The target was a DUF386 domain-containing protein from Eubacteriales; the sequence shown may be one domain of a longer chain.

Target sequence: MEGEVFMITDYADKLHLYGDLQEYADMVLAFIEKQKKENLPAGRYDLENGVFASVQSYTTRPLEGSQMESHKKYCDLQYLIEGKEKIYWASLRNLTVENDMTPESDSILYVAGPWQGYTVLEPGMFGFYAPDDGHMPGVAADEPAPAKKIVFKIPVK

The starting design was a 66-residue minibinder: RTLAELREIDRRAQELAKEYRARGIKVSVLVIITGGPDGVIFKVYDADPEIRRRVYDELREIYDAI

Predicted structure:
């Protein structure tokens, strides 16, 4: 398991199909339903087992500046509620650390460089990023536009 | 901060990034509305760390002015 690339992207109703995500699938889907029904305000929501959800909104950005990030304490499961967003990806083995802000902040920034792939998230889709997954979110699929998502933070075991 | 104030911060932040781009500096920003202590997180994207720092500082000034 260790050393494998954990980046996963699909529609959230398929969460149970991915072994690394099965134990969180019910919790994640339940929160997605709660947010859909209640239109929860932006903020942090603590779930079980150290998992929390961050409900976020923003204006997507043009693809200007190419700088990946990663996290050590948490994996990201980024679920799109509204809008459309590109999230770029690269394996950390192909990145050079520029600024390691851990442990004060759970974020490492990488020297600008090439990406190895991207996904286009539409409402109902997720992207999952483990600590070895460099990612660059928030990019407009077309023109900059409003987006809303839930970022689930899942503690690294 | 109120949601209206955070959206105004976002508008001004996007204007700032556009001004930089009009001068040929390929920078972009996210203003993530998220309800923490400041209500917002700023992210600045550019290859040059000095540009990122400068733009970030200007975003903080926008935040403080509202």
């Amino acid at each position: 398991m260790e050393g494998e690339v954990f980046m996963i992207t699909d529609y959230a109703d398929k969460l149970h199909l991915y072994g690394d995500l099965q134990e969180y699938a019910d919790m994640v889907l339940a929160f997605i339903e709660k947010q859909k029904k209640e239109n929860l305000p932006a903020g942090r929501y603590d779930l079980e087992n150290g998992v929390f959800a961050s409900v976020q909104s923003y204006t997507t950005r043009p693809l200007e500046g190419s700088q990946m990030e990663s996290h050590k304490k948490y994996c990201d499961l980024q679920y799109l509620i509204e809008g459309k967003e590109k999230i770029y990806w690269a394996s950390l083995r192909n990145l050079t650390v520029e600024n390691d802000m851990t442990p004060e902040s759970d974020s490492i920034l990488y020297v600008a460089g090439p990406w190895q792939g991207y996904t286009v998230l539409e409402p109902g889709m997720f992207g999952f990023y483990a600590p070895d997954d460099g990612h660059m979110p928030g990019v407009a699929a077309d023109e900059p536009a409003p987006a809303k998502k839930i970022v689930f933070k899942i503690p690294v075991k | 901060r109120t949601l209206a104030e955070l959206r105004e911060i976002d508008r001004r932040a996007q204007e700032l990034a556009k001004e930089y781009r009009a001068r040929g500096i390929k920078v972009s920003v996210l203003v993530i509305i998220t309800g923490g202590p400041d209500g917002v997180i700023f992210k600045v994207y550019d290859a040059d760390p000095e540009i990122r720092r400068r733009v970030y500082d200007e975003l903080r000034e926008i935040y403080d002015a509202i």

The site combined target strand residues, including Ser54 to Thr59, Gln67, Glu69, Glu98 and Met136, with loops, notably Thr60 to Ser66. The binder approached it with two strands and two helices, and its Ile33 paired backbone to backbone with target Ser57. All structures and binding outcomes described here were computed, and none was measured.

Each candidate was made from the best design up to that point, the current lead, and compared with it.

## Candidate 1: position 34

The first candidate had leucine in place of Thr34, a binder loop residue that hydrogen-bonded to target Ser54. It was expected to bind about as well as the starting design, which remained the current lead. Leu34 lacked the Ser54 bond but made a backbone hydrogen bond with target Gly43, suggesting that the threonine hydroxyl was dispensable here.

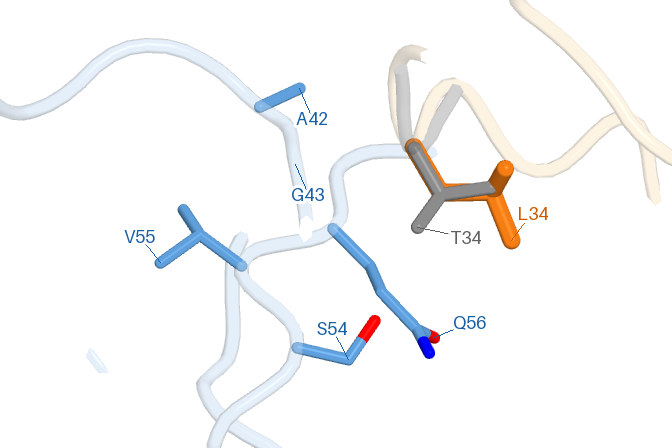
Leucine in place of Thr34 near target Gly43 and Ser54, with the old side chain gray, the new one orange and target residues blue. Only one of the repeated predictions is pictured each time, with dashes for its possible hydrogen bonds; the text counts only contacts that most of the models share.

## Candidate 2: position 32

Ile32, on the binder's first strand, rested against target Gln56 and Tyr58. With threonine in place of Ile32, the design was expected to be a much weaker binder, and the mutation was dropped. No reliable complex was modelled. Threonine keeps isoleucine's branching but is smaller and polar, so it probably supplied too little nonpolar surface.

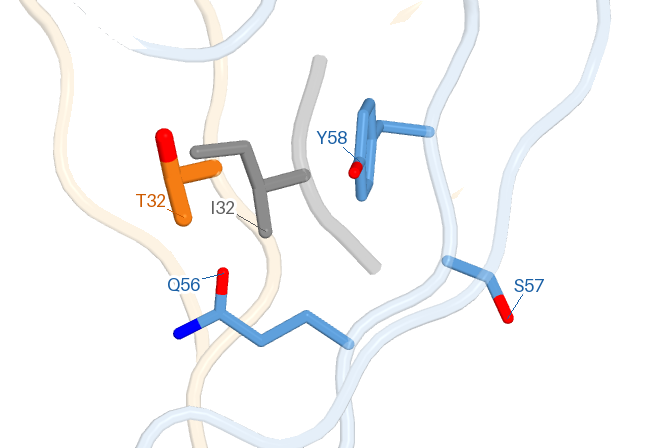
Threonine in place of Ile32, with target Gln56, Ser57 and Tyr58.

## Candidate 3: position 14

Next came histidine in place of Gln14, a residue of the binder's first helix with no consistent target contact. This candidate was expected to be a stronger binder and became the current lead. His14 hydrogen-bonded to the backbone of target Thr59 and lay against Thr59 and Arg61, although binder Ile32 lost touch with Tyr58. The imidazole ring likely helped by offering both a flat packing face and a hydrogen-bonding nitrogen.

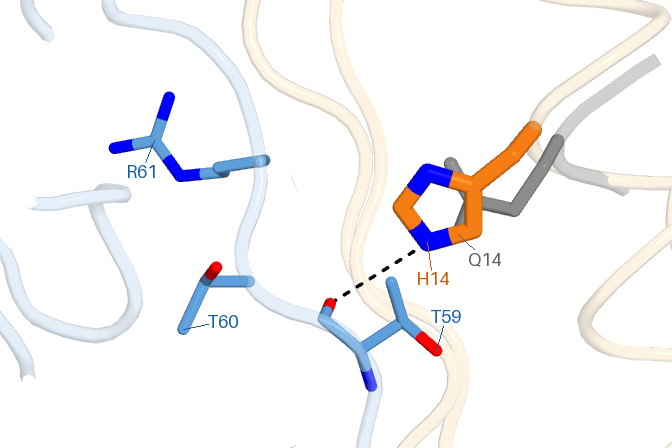
Histidine in place of Gln14, with target Thr59, Thr60 and Arg61.

## Candidate 4: position 30

In the current lead, Leu30 of the first strand nestled against target Thr60, Arg61 and Gly138. Tyrosine in place of Leu30 gave a design expected to be a far weaker binder, and it was set aside. Its position on the target was uncertain. A long, rigid aromatic side chain may not have fitted the space that leucine occupied.

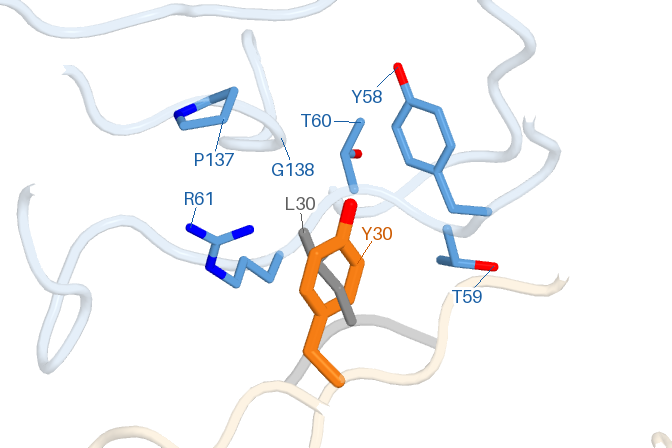
Tyrosine in place of Leu30, with target Tyr58 to Arg61, Pro137 and Gly138.

## Candidate 5: position 26

This candidate carried arginine in place of Lys26, a binder loop residue that only grazed target Glu64 and Gly65. A much weaker binder was expected, so lysine stayed. The prediction settled on no dependable arrangement of the two proteins. Both side chains are positively charged, and the slight original contacts did not explain so large an effect.

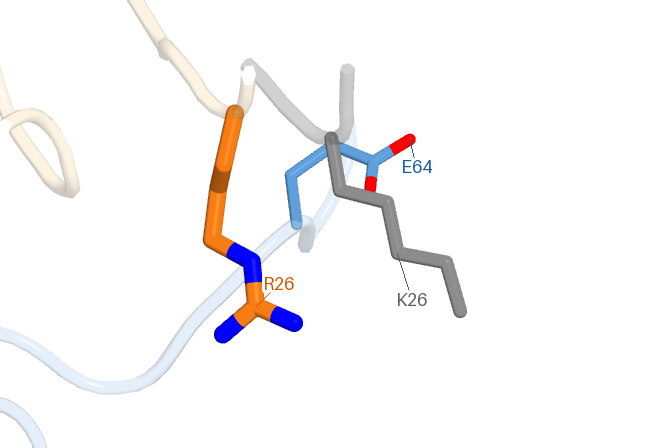
Arginine in place of Lys26, near target Glu64.

## Candidate 6: position 30

The binder residue lying against target Thr60, Arg61 and Gly138 was changed again, with isoleucine in place of Leu30. The result was expected to be a far weaker binder and was discarded. No convincing complex emerged. Isoleucine matches leucine in size and hydrophobicity but branches nearer the backbone. Taken with the tyrosine result, this suggested that the position depended on leucine's particular shape.

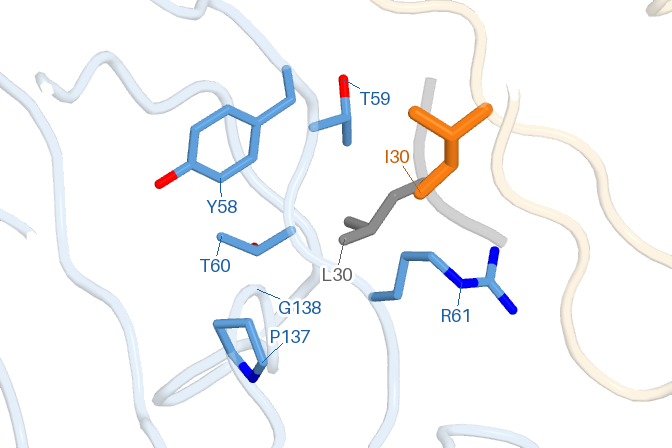
Isoleucine in place of Leu30, with target Tyr58 to Arg61, Pro137 and Gly138.

## Candidate 7: positions 6 and 34

Two mutations came together: aspartate in place of Leu6 and leucine in place of Thr34. Leu6, in the first helix, had no lasting target contact, while Thr34 now hydrogen-bonded to target Ser54 and the Gly43 backbone. The pair was expected to make a weaker binder, and neither was kept.

Asp6 also stayed off the target, and Leu34 merely brushed Ala42, Gly43 and Ser54. Aspartate, a poor helix former, may have unsettled the binder. However, Leu34 had been tolerated only in an earlier design, and its lost bonds could also have mattered.

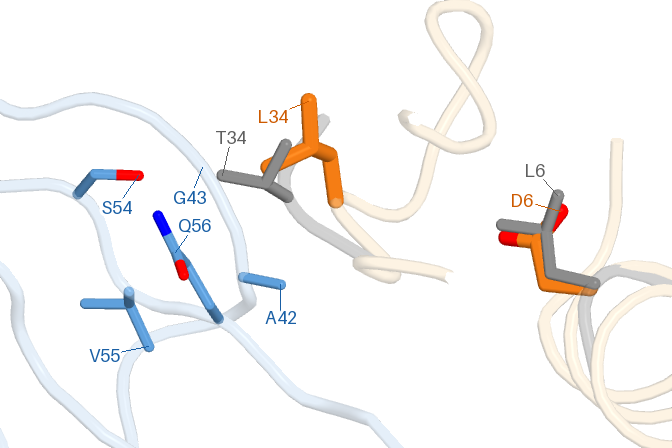
Leucine in place of Thr34 in the candidate also carrying Asp6, with target Ala42, Gly43 and Ser54 to Gln56.

## Candidate 8: position 21

Arg21 reached from the binder's first helix to lie against target Glu64. With tyrosine in place of Arg21, the candidate was expected to be a much weaker binder, leaving the current lead unchanged. It could not be placed reliably on the target. A flexible, positive side chain plausibly suited the acidic Glu64 better than a neutral ring, although no salt bridge had been modelled there.

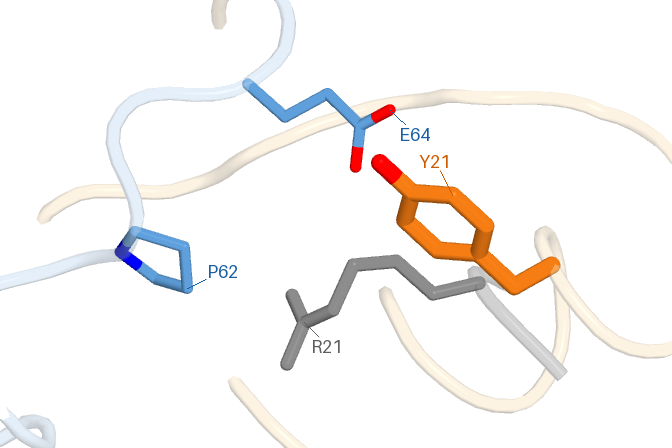
Tyrosine in place of Arg21, with target Pro62 and Glu64.

## Candidate 9: position 28

Ser28, on the first strand, hydrogen-bonded to target Arg61 and the Glu64 backbone, and fitted against both residues and Pro62. Alanine in place of Ser28 produced a design expected to be a weaker binder, so serine was retained.

Ala28 still touched Arg61 and Pro62, but the hydrogen bonds were gone. Nearby contacts shifted: binder Arg21 left Glu64 as Lys26 met it, Tyr45 moved from Gly65 to Ser66, and Asp46 gained a backbone bond with Gly65. The serine hydroxyl probably held this target loop in a way the new contacts could not replace.

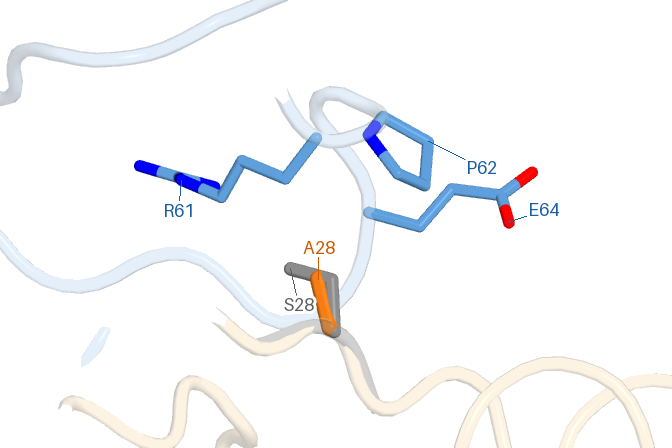
Alanine in place of Ser28, with target Arg61, Pro62 and Glu64.

## Candidate 10: positions 45 and 47

This candidate combined glutamate in place of Tyr45 with valine in place of Ala47. Tyr45, on the second strand, lay against target Arg61, Gly65 and Met136; Ala47, in the following loop, scarcely reached target Ala112. The combination was expected to be a far weaker binder and was not carried forward.

Glu45 formed a salt bridge with Arg61 but lost Gly65 and Met136, and Val47 made no persistent contact. Binder Ser28 lost its bond to Arg61, while Leu30 gained contact with Tyr58. The new charge pair may have been a poor exchange for broad aromatic packing, though neither mutation was tested alone.

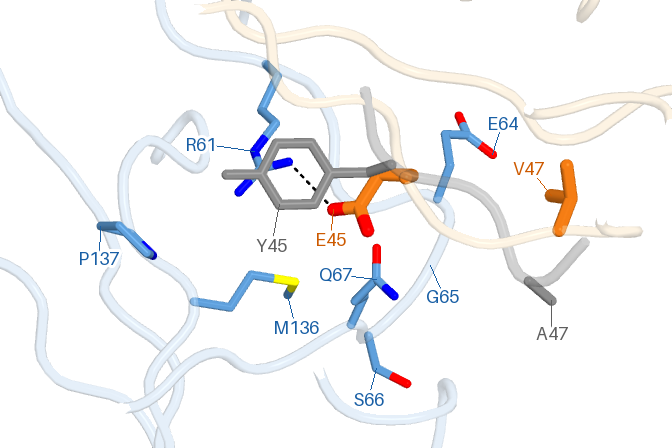
Glutamate in place of Tyr45 and valine in place of Ala47, with target Arg61, Glu64 to Gln67, Met136 and Pro137.

## Candidate 11: positions 21 and 29

Phenylalanine in place of Arg21 was paired with alanine in place of Val29. Arg21 had leaned on target Glu64, and Val29, in the first strand, had only skimmed Arg61. The design was expected to be a much weaker binder and was rejected. No trustworthy binding mode was found. Losing the positive charge echoed the tyrosine result, but alanine could also have destabilized the strand.

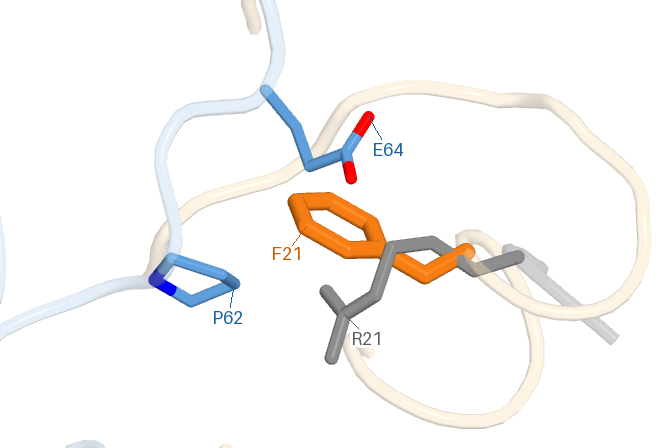
Phenylalanine in place of Arg21, superimposed on the earlier design's pose, with target Pro62 and Glu64.

## Candidate 12: positions 29 and 33

The first strand received isoleucine in place of Val29 and valine in place of Ile33. Val29 made marginal contact with target Arg61, and Ile33 paired with the Ser57 backbone. The expectation was a far weaker binder, so both original residues stayed. The complex was not modelled with confidence. Valine can make the same backbone bond, so the contacts offered no explanation; altered packing within the binder was one possibility.

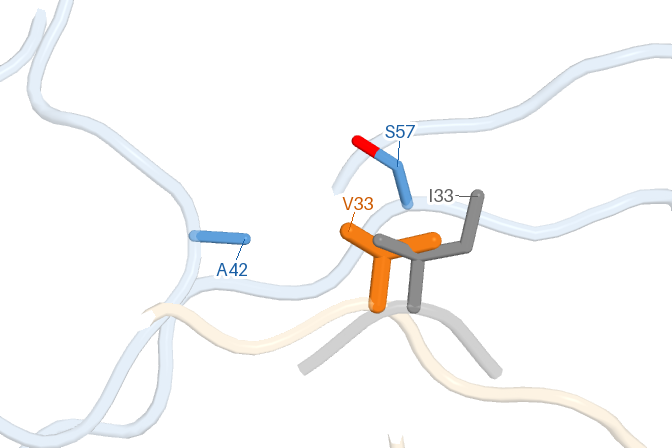
Valine in place of Ile33, with target Ala42 and Ser57.

## Candidate 13: positions 21 and 45

Here the binder had glutamate in place of Arg21, which touched target Glu64, and phenylalanine in place of Tyr45, which touched Arg61, Gly65 and Met136. This version was expected to be a much weaker binder and went no further. Its docking was unresolved. Repulsion between Glu21 and Glu64 would fit the other losses at position 21, but the effect of removing the tyrosine hydroxyl could not be separated.

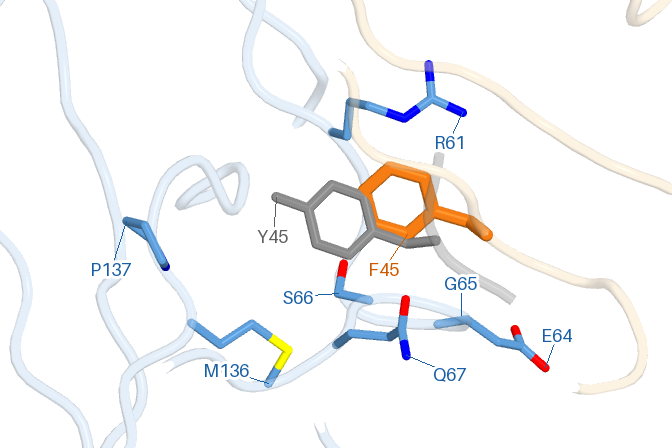
Phenylalanine in place of Tyr45, with target Arg61, Glu64 to Gln67, Met136 and Pro137.

## Candidate 14: positions 28 and 32

The mutations were histidine in place of Ser28 and leucine in place of Ile32. Ser28 sat against target Arg61, Pro62 and Glu64, hydrogen-bonding to that loop, while Ile32 touched Gln56. Together they were expected to give a far weaker binder, and both were abandoned. No credible complex was obtained. Histidine may have crowded the loop, or leucine's different branching may have disturbed the strand's packing.

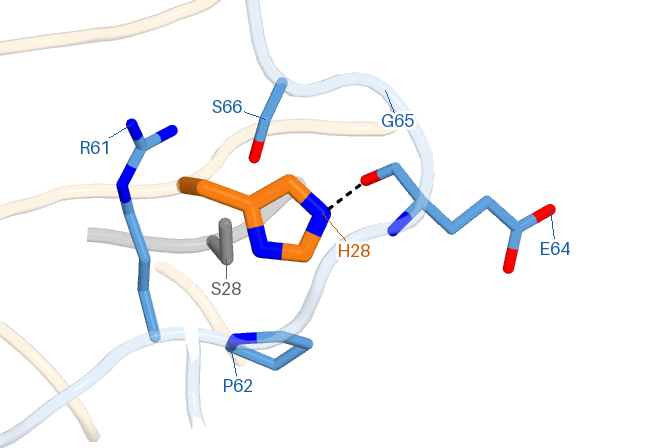
Histidine in place of Ser28, with target Arg61, Pro62 and Glu64 to Ser66.

## Candidate 15: positions 46 and 47

The loop after the second strand received serine in place of Asp46 and aspartate in place of Ala47. Asp46 had made a backbone hydrogen bond to target Gln67, and Ala47 had lightly touched Ala112. The candidate was expected to be a stronger binder and became the current lead.

Ser46 only brushed target Gly65 and Ser66, but Asp47 hydrogen-bonded to the side chain and backbone of Ser66 and rested against Ala112. Binder Ser28 also gained backbone contacts through hydrogen bonds with Pro62 and Glu64. Moving the carboxylate one position along probably brought it within reach of suitable donors, although the gain belonged to the pair.

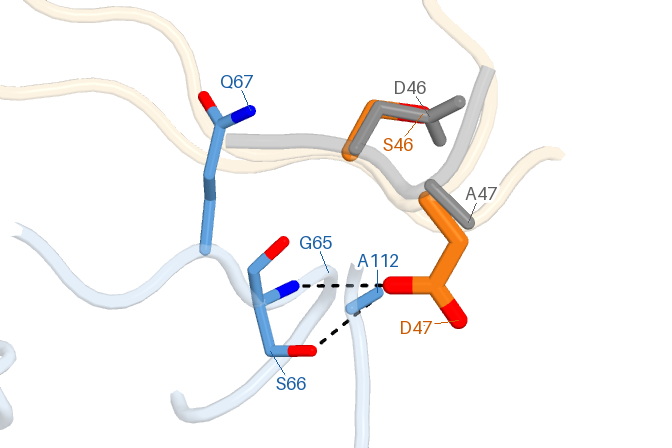
Serine in place of Asp46 and aspartate in place of Ala47, with target Gly65 to Gln67 and Ala112.

## Candidate 16: position 52

Arg52, in the second helix, lay against target Gln67 and formed a salt bridge with Glu98. Lysine in place of Arg52 was expected to leave binding about the same, and the current lead stood. Lys52 kept the salt bridge and hydrogen-bonded to Gln67. Binder Lys26 gained contact with Glu64 and Gly65, while Asp47 lost Ser66 and Ala112. Either positive side chain apparently served.

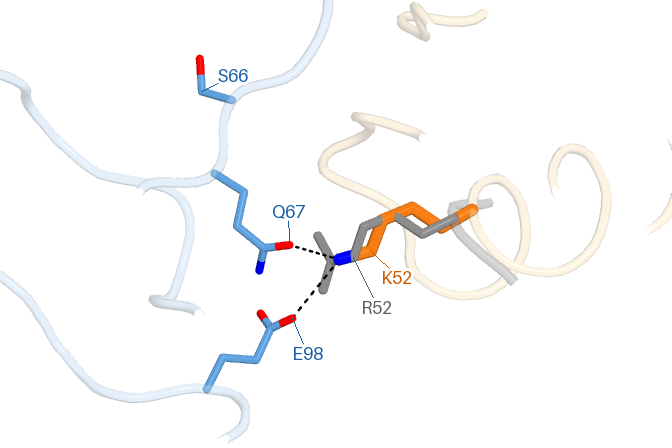
Lysine in place of Arg52, with target Ser66, Gln67 and Glu98.

## What the predictions favored

The best design was candidate 15, carrying His14, Ser46 and Asp47. It was expected to be a much stronger binder than the starting design, and its interface was modelled with confidence.

Final sequence: RTLAELREIDRRAHELAKEYRARGIKVSVLVIITGGPDGVIFKVYSDDPEIRRRVYDELREIYDAI

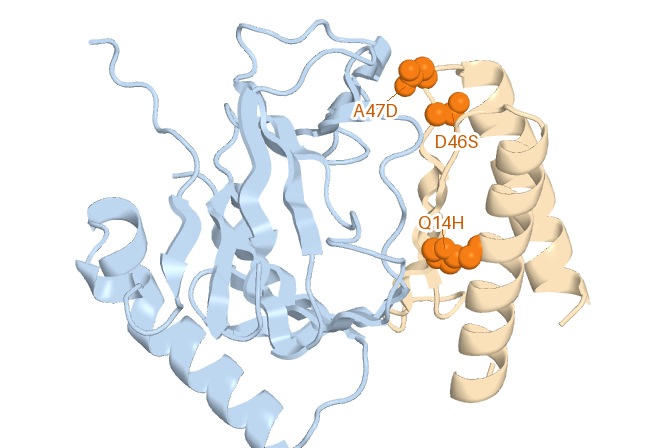
The final complex, with the target pale blue, the binder pale orange and side chains that differ from the start as orange spheres.

The predictions favored a closely fitted first strand in the binder: a small hydroxyl side chain at 28 for the target's Arg61 to Glu64 loop, leucine at 30 against Thr60, Arg61 and Gly138, nonpolar isoleucine at 32 against Gln56, and backbone pairing from Ile33 to Ser57. Around it, they favored histidine at 14 beside Thr59, arginine at 21 near Glu64, and Ser46 together with Asp47 near Ser66. Binder Tyr45 supplied aromatic packing against Arg61, Gly65 and Met136, while either arginine or lysine at 52 met Glu98. The binder's Asp10 bond to Thr59 and Lys43 salt bridge with Glu69 were present but untested.

The changes to avoid, by these predictions, were reshaping Leu30, making position 32 small and polar, removing the Ser28 hydroxyl, and putting an aromatic or acidic residue at 21, although only tyrosine was tested there alone. Even conservative exchanges, such as arginine in place of Lys26, could carry a large predicted cost.